Nanobody variants against a Flavobacteriaceae TolC family protein

Target, a TolC family protein (possibly one domain of it): MLLKITAIKKLNLELAERIEHKNQVKFFEGISSSFDLRQAQTQLYSAQQEYLQAMLDIINKKAELDAILSTLNN

Starting nanobody, numbered sequentially like the target: QVQLVESGGGLVQAGGSLRLSCAASGILVMIYQMAWYRQDPGKQRALVARILISGLTYYDDSVKGRFTISRDNAKNTVHLQMNSLKPEDTAVYYCNAGRVGAPNPYWGQGTQVTVSS

In silico complex, binder last:
Amino acid sequence: MLLKITAIKKLNLELAERIEHKNQVKFFEGISSSFDLRQAQTQLYSAQQEYLQAMLDIINKKAELDAILSTLNN
Amino acid sequence: QVQLVESGGGLVQAGGSLRLSCAASGILVMIYQMAWYRQDPGKQRALVARILISGLTYYDDSVKGRFTISRDNAKNTVHLQMNSLKPEDTAVYYCNAGRVGAPNPYWGQGTQVTVSS
């Protein structure tokens, strides 16, 4: 479950990164507005937070399991 | 305190290779957008390569196919493999760490790359 969620969030992050990159290029070339770039950056920020949270959830679950395994093996 | 320390620069003949390293402390490279920039005398720093949080990479057109950016999360380092070096690649190379929503990027002190003919 958590690994599938993390993989989905990573794909969404990659999409947001590609969109933000294209908007940076267009903005520097004068083809698009600063509004379009800021919109892409807002979506990128959200995708980053979701991905980082999914990674934290895995780390927290692993720490929980390690504590359980430690009490069983000791 | 965040610190980025570049290494691996030096003098190399045209056609040769160098591997630059950026050792990070105070941040985790896996959760930052990491980059290499270069600076020519009298010019502003220019992007050479980026590796984003997802692992997506971007390169300046002048280095595509010759340079590879990579990240080693276990060692908390970022690398720039520079192959088929040309005299035009001579510059000071800087490691950079940033993230959307963070106020200021972090910079290393730079490492000199000199490519002789």
């Amino acid at each position: 479950m958590l690994l599938k969620i993390t993989a989905i969030k990573k794909l969404n992050l990659e999409l947001a990164e590609r969109i933000e990159h294209k908007n940076q290029v267009k903005f520097f070339e004068g083809i698009s507005s600063s509004f379009d770039l800021r919109q892409a950056q807002t979506q990128l920020y959200s995708a980053q937070q979701e991905y980082l949270q999914a990674m934290l959830d895995i780390i927290n679950k692993k720490a929980e399991l390690d504590a359980i395994l430690s009490t069983l093996n000791n | 305190q965040v610190q980025l320390v570049e290494s691996g620069g030096g003098l190399v003949q045209a056609g040769g290779s160098l591997r630059l390293s950026c050792a990070a402390s105070g941040i985790l490279v896996m959760i930052y957008q990491m980059a290499w920039y270069r600076q020519d005398p009298g010019k502003q720093r220019a992007l050479v390569a980026r590796i984003l949080i997802s692992g997506l990479t971007y390169y300046d057109d002048s280095v595509k196919g010759r340079f590879t950016i990579s990240r080693d999360n276990a060692k908390n380092t970022v690398h720039l493999q520079m192959n088929s070096l040309k005299p035009e690649d001579t510059a000071v190379y800087y490691c950079n760490a940033g993230r959307v929503g963070a106020p200021n990027p972090y910079w290393g002190q730079g490492t000199q790359v000199t490519v002789s003919s």

Every structure and binding outcome here was computed, and nothing was measured.

1. Leu56→Phe, in CDR2, was predicted to bind worse than the starting sequence. Leucine had rested against the target's Arg18. The ring kept that contact and reached Glu14, while the binder's Gln33 gained a hydrogen bond to target Glu17. The extra contacts don't explain the loss, though a rigid ring may fit here less comfortably.

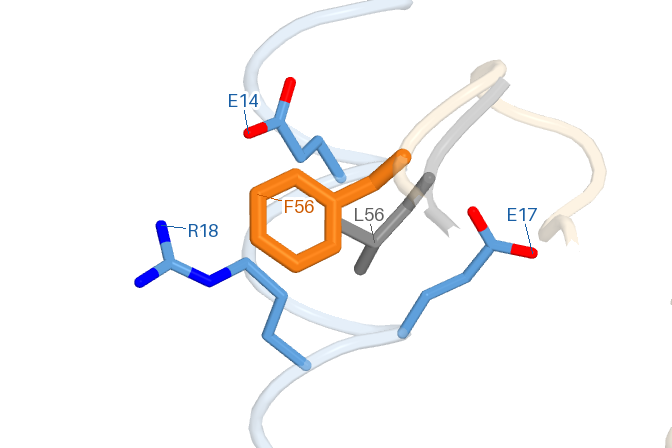
Leu56→Phe beside target Glu14, Glu17 and Arg18, with the old side chain in gray, the new one in orange and target residues in blue. These views use one predicted model apiece and draw its polar contacts as dashes; only those that persist from model to model count as bonds in the text.

2. Arg50→Glu/Leu52→Ile/Leu56→Val, all in CDR2, had a strongly negative predicted effect. Arg50 had grazed target His21 and Gln24, while the leucines lay against Glu17 and Arg18, respectively. The model could not place this variant reliably, so the charge reversal cannot be separated from the two new β-branched side chains.

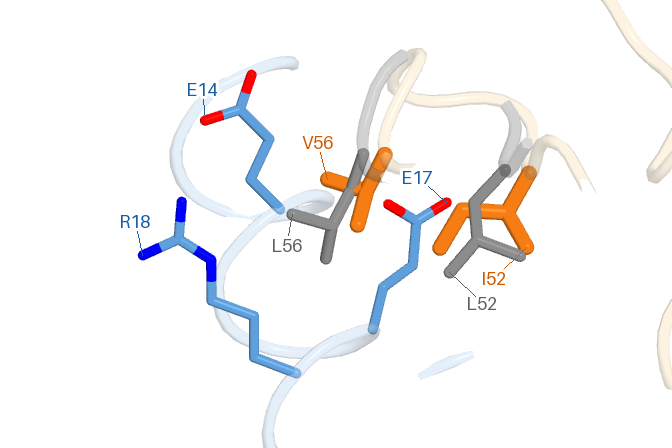
Leu56→Val and Leu52→Ile near target Glu14, Glu17 and Arg18.

3. Val100→Thr, in CDR3, left predicted affinity about the same, and the parent sequence stayed. Valine had touched target Gln41, Leu44 and Tyr45. Threonine, similar in shape but more polar, lost only Tyr45, which suggests that this contact of valine's mattered little.

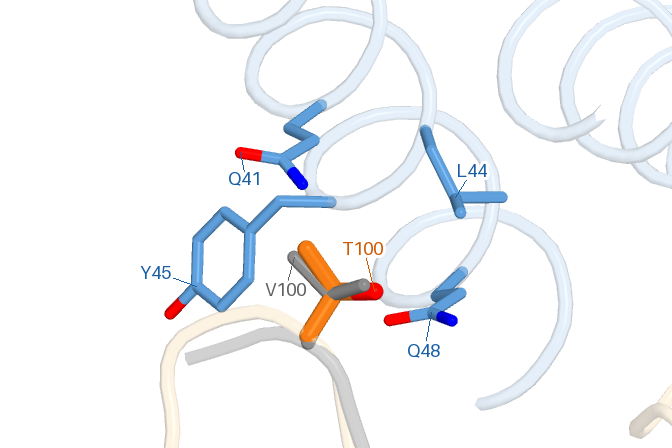
Val100→Thr with target Gln41, Leu44, Tyr45 and Gln48.

4. With Ile31→Val/Ile53→Leu/Tyr58→Gly, the nanobody was far less likely to bind, by the model. In CDR1, Ile31 had touched the target's Leu52. In CDR2, Ile53 had nestled against target Leu13, Gln48 and Tyr51, its backbone hydrogen-bonded to Glu17, and Tyr58 had leaned on His21. No dependable binding arrangement emerged. Trimming or reshaping three packing groups at once may have been too much.

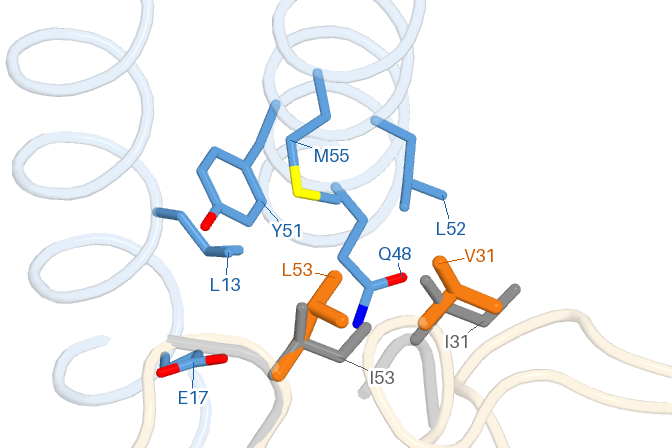
Ile53→Leu and Ile31→Val among target Leu13, Glu17, Gln48, Tyr51 and Leu52.

5. Met30→Ile/Val100→Pro/Ala102→Ser lowered predicted affinity. CDR1 residue 30 still touched target Met55, and CDR3 residue 102 made no lasting contact in either form. Proline kept target Leu44 but traded Gln41 and Tyr45 for Gln48. It may have constrained the loop awkwardly, though its effect was not isolated.

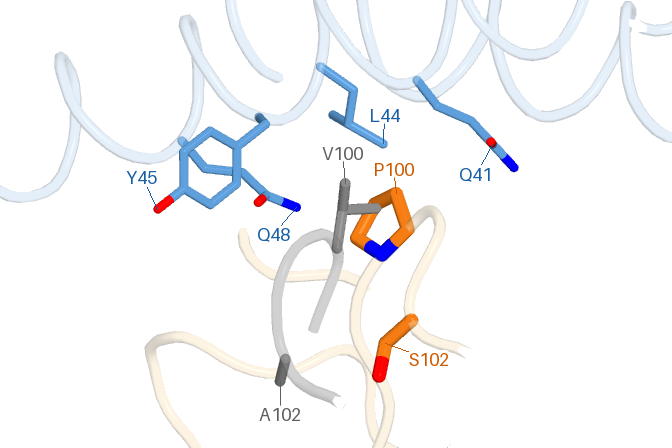
Val100→Pro and Ala102→Ser near target Gln41, Leu44, Tyr45 and Gln48.

6. For Arg50→Ser/Leu52→Ile/Ser54→Arg, predicted affinity was much lower. CDR2's Ser54 had sat against target Leu13 and Glu14, hydrogen-bonding to Glu17 through both backbone and side chain. The variant's position on the target was too uncertain to read. Arginine might seem a good match for nearby glutamates, but it is bulky and cannot copy serine's short-range bond. The other two changes could also have been responsible.

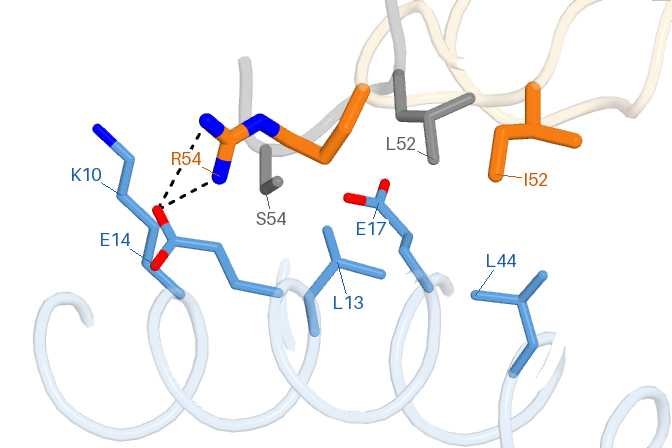
Ser54→Arg and Leu52→Ile with target Lys10, Leu13, Glu14 and Glu17.

7. The Leu28→Ile/Gly98→Ala/Val100→Trp variant was predicted to bind worse. Binder residues 28 (CDR1) and 98 (CDR3) had no persistent target contact before or after. Tryptophan touched only target Tyr45, giving up Gln41 and Leu44. It may have been too large to settle in, although the other changes could have altered loop shape.

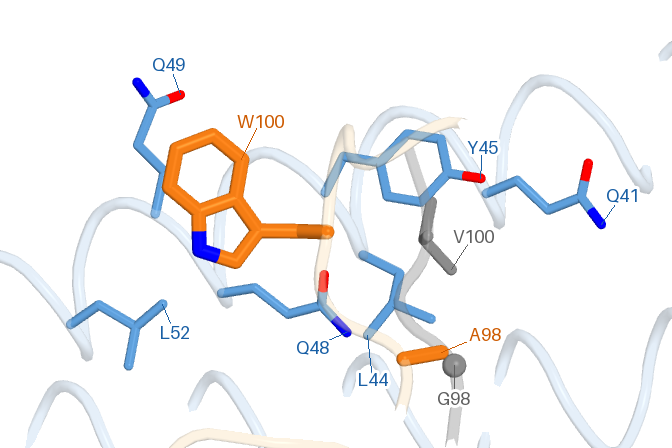
Val100→Trp and Gly98→Ala near target Gln41, Leu44, Tyr45 and Gln48.

8. Tyr58→Gln had a negative predicted effect. Where the ring had lain against target His21, glutamine only brushed it, and a new contact between the binder's Leu56 and target Glu14 did not compensate. His21 probably suits a broad aromatic partner better than a flexible amide.

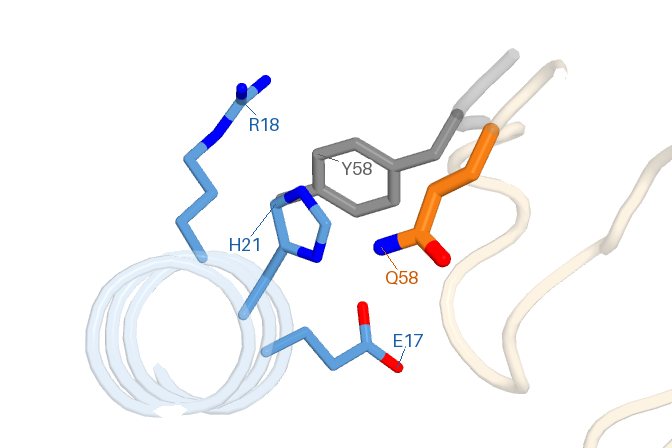
Tyr58→Gln beside target Glu17, Arg18 and His21.

9. Val100→Gly was predicted to bind better and became the parent sequence. Valine's packing against target Gln41, Leu44 and Tyr45 gave way to a backbone hydrogen bond with Gln48. The binder's Gln33 also bonded to Gln48, and its Arg50 formed a salt bridge with target Glu20 and a hydrogen bond with His21. Binder Met30 lost target Met55, and Ser54 lost Glu14. Removing the side chain apparently let the nanobody reseat itself, exchanging some packing for a polar network.

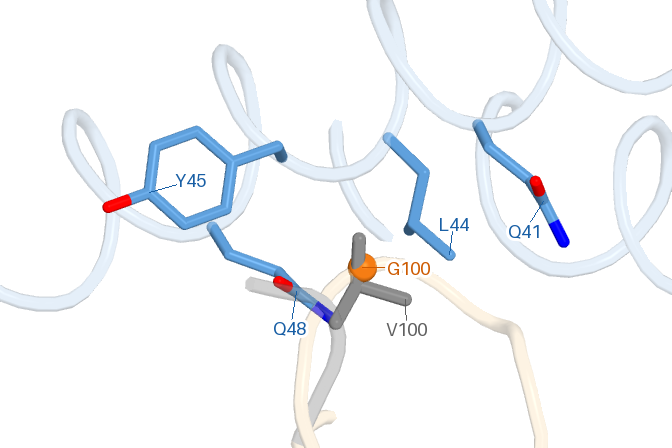
Val100→Gly with target Gln41, Leu44, Tyr45 and Gln48.

10. Leu56→Glu made binding far less likely, by the model. In the new parent sequence, leucine lay against target Glu14 and Arg18, whereas the variant had no convincing placement. A salt bridge to Arg18 might have been expected, but repulsion from Glu14 and nearby Glu17, along with lost hydrophobic packing, plausibly outweighed it.

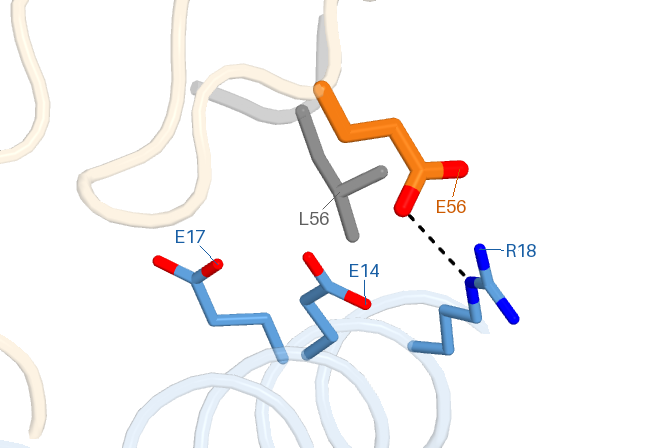
Leu56→Glu near target Glu14, Glu17 and Arg18.

11. Leu52→Ala gave lower predicted affinity. Alanine still touched target Glu17, but two hydrogen bonds disappeared: binder Gln33 to target Gln48, and binder Arg50 to target His21. The larger side chain may have helped hold those neighbors in position.

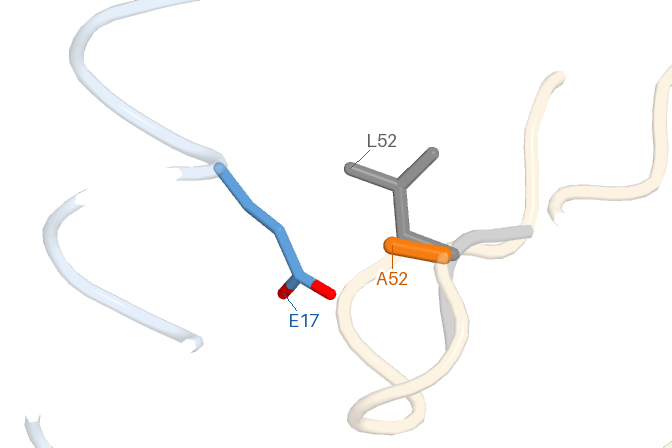
Leu52→Ala beside target Glu17.

12. The predicted effect of Tyr58→Phe was positive, and the change was carried forward. The ring kept target His21 and added Arg18. Together with the glutamine result, this suggests that the ring was the useful part, and that it could sit more snugly without the hydroxyl.

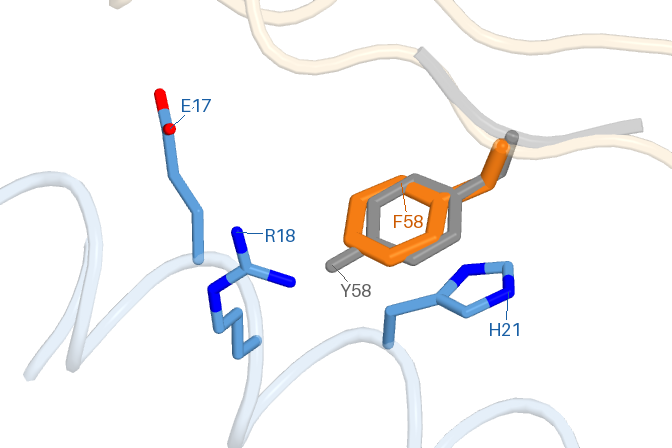
Tyr58→Phe with target Glu17, Arg18 and His21.

13. Leu52→Met/Arg99→Thr/Gly101→Asn raised predicted affinity, and all three changes entered the parent sequence. Methionine maintained the contact with target Glu17, and CDR3's Thr99 maintained arginine's with Tyr45. Gly101 had made a backbone-to-backbone hydrogen bond with target Gln41, whereas asparagine leaned on Tyr45. The binder's Arg50 gained a hydrogen bond to target Gln24, and its Phe58 reached Glu17. The fit seems to have tightened around CDR2, but no single change can take the credit.

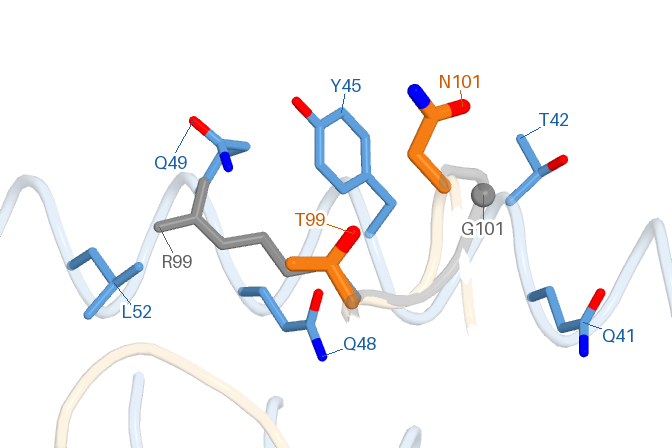
Arg99→Thr and Gly101→Asn near target Gln41, Tyr45 and Gln48.

14. Ser54→Tyr/Phe58→Glu/Asn101→Phe was predicted to bind far worse. Ser54 had been touching target Lys10 and Leu13 and bonding to Glu17, Phe58 had covered Glu17, Arg18 and His21, and Asn101 had met Tyr45. The model found no trustworthy complex. Crowding at 54 and an acid facing Glu17 are both plausible causes, though neither was tested alone.

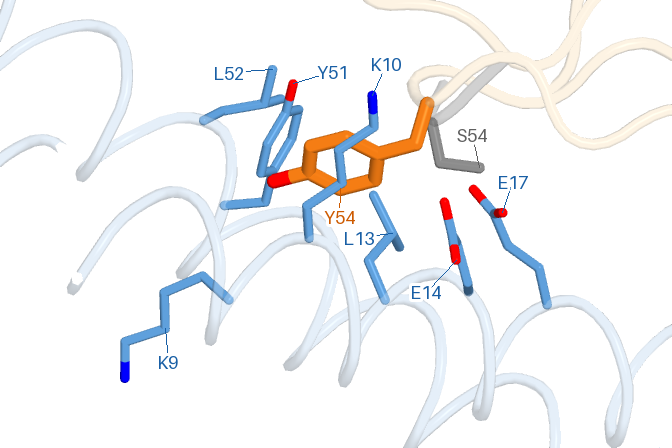
Ser54→Tyr, with the variant laid onto the earlier design's pose, near target Lys10, Leu13, Glu14 and Glu17.

15. With Ile53→Leu/Ser54→Asn/Leu56→Asp, predicted affinity fell sharply. These CDR2 residues had supplied packing against target Leu13, Arg18, Tyr51 and their neighbors, plus hydrogen bonds to Glu17. The variant could not be positioned with any certainty. Aspartate may have met the same repulsion as glutamate did at 56, which leaves the cost of the other two changes unknown.

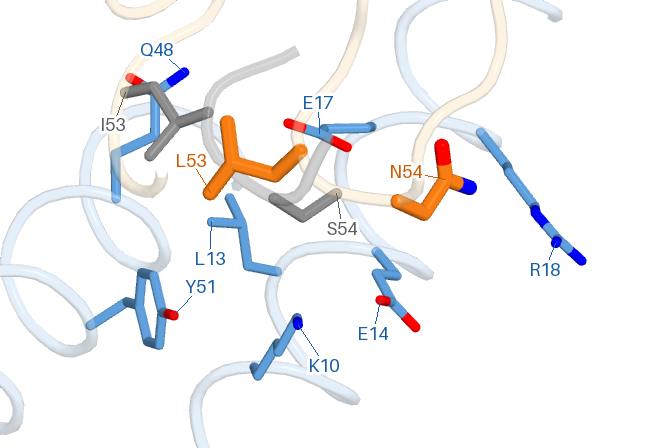
Ile53→Leu and Ser54→Asn among target Lys10, Leu13, Glu17, Gln48 and Tyr51.

16. Met52→Pro was less likely to bind, by the model. Both residues touched target Glu17, so the contacts don't account for the drop. Proline is short and restricts the backbone, and either property could have disturbed CDR2.

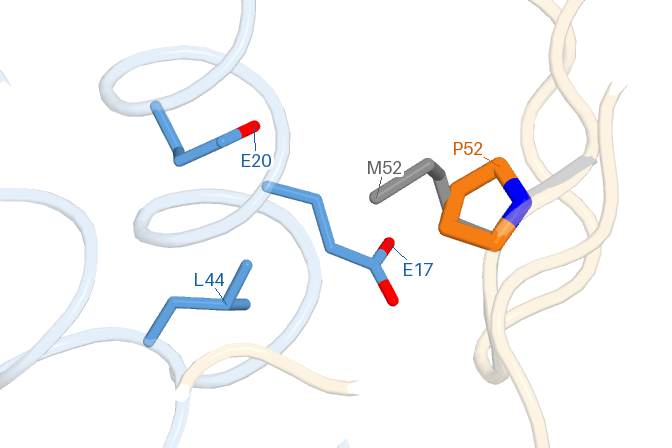
Met52→Pro with target Glu17, Glu20 and Leu44.

The best design was variant 13, carrying Leu52→Met/Tyr58→Phe/Arg99→Thr/Val100→Gly/Gly101→Asn. It was predicted to bind far better than the starting nanobody, with a confidently modelled interface.

Final sequence: QVQLVESGGGLVQAGGSLRLSCAASGILVMIYQMAWYRQDPGKQRALVARIMISGLTFYDDSVKGRFTISRDNAKNTVHLQMNSLKPEDTAVYYCNAGTGNAPNPYWGQGTQVTVSS

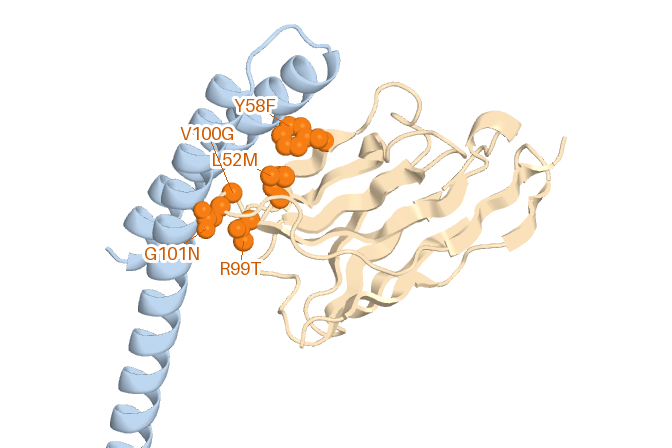
The whole final complex, with the target in pale blue, the binder in pale orange and side chains that differ from the start as orange spheres.

On this helical site, the predictions favor a CDR2 fitted closely around target Glu17. That meant a long nonpolar side chain at binder position 52 (methionine or leucine), leucine at 56 against target Arg18, and phenylalanine at 58 across Glu17, Arg18 and His21. The binder's Ile53 supplied hydrophobic packing, Ser54 hydrogen-bonded to Glu17, and Arg50 engaged Glu20, His21 and Gln24. Those three look worth keeping, although they were only ever replaced alongside other changes.

In CDR3, the predictions favor glycine at 100, whose backbone joined the binder's Gln33 in bonding to target Gln48. Threonine at 99 and asparagine at 101 suited target Tyr45 as part of a combined change, while binder Ile31 and Pro103 added contacts with target Leu52 and Gln41. The model argues against an acid or phenylalanine at 56, alanine or proline at 52, and losing the ring at 58. Less certainly, it also disfavors bulky side chains at 54 and 100.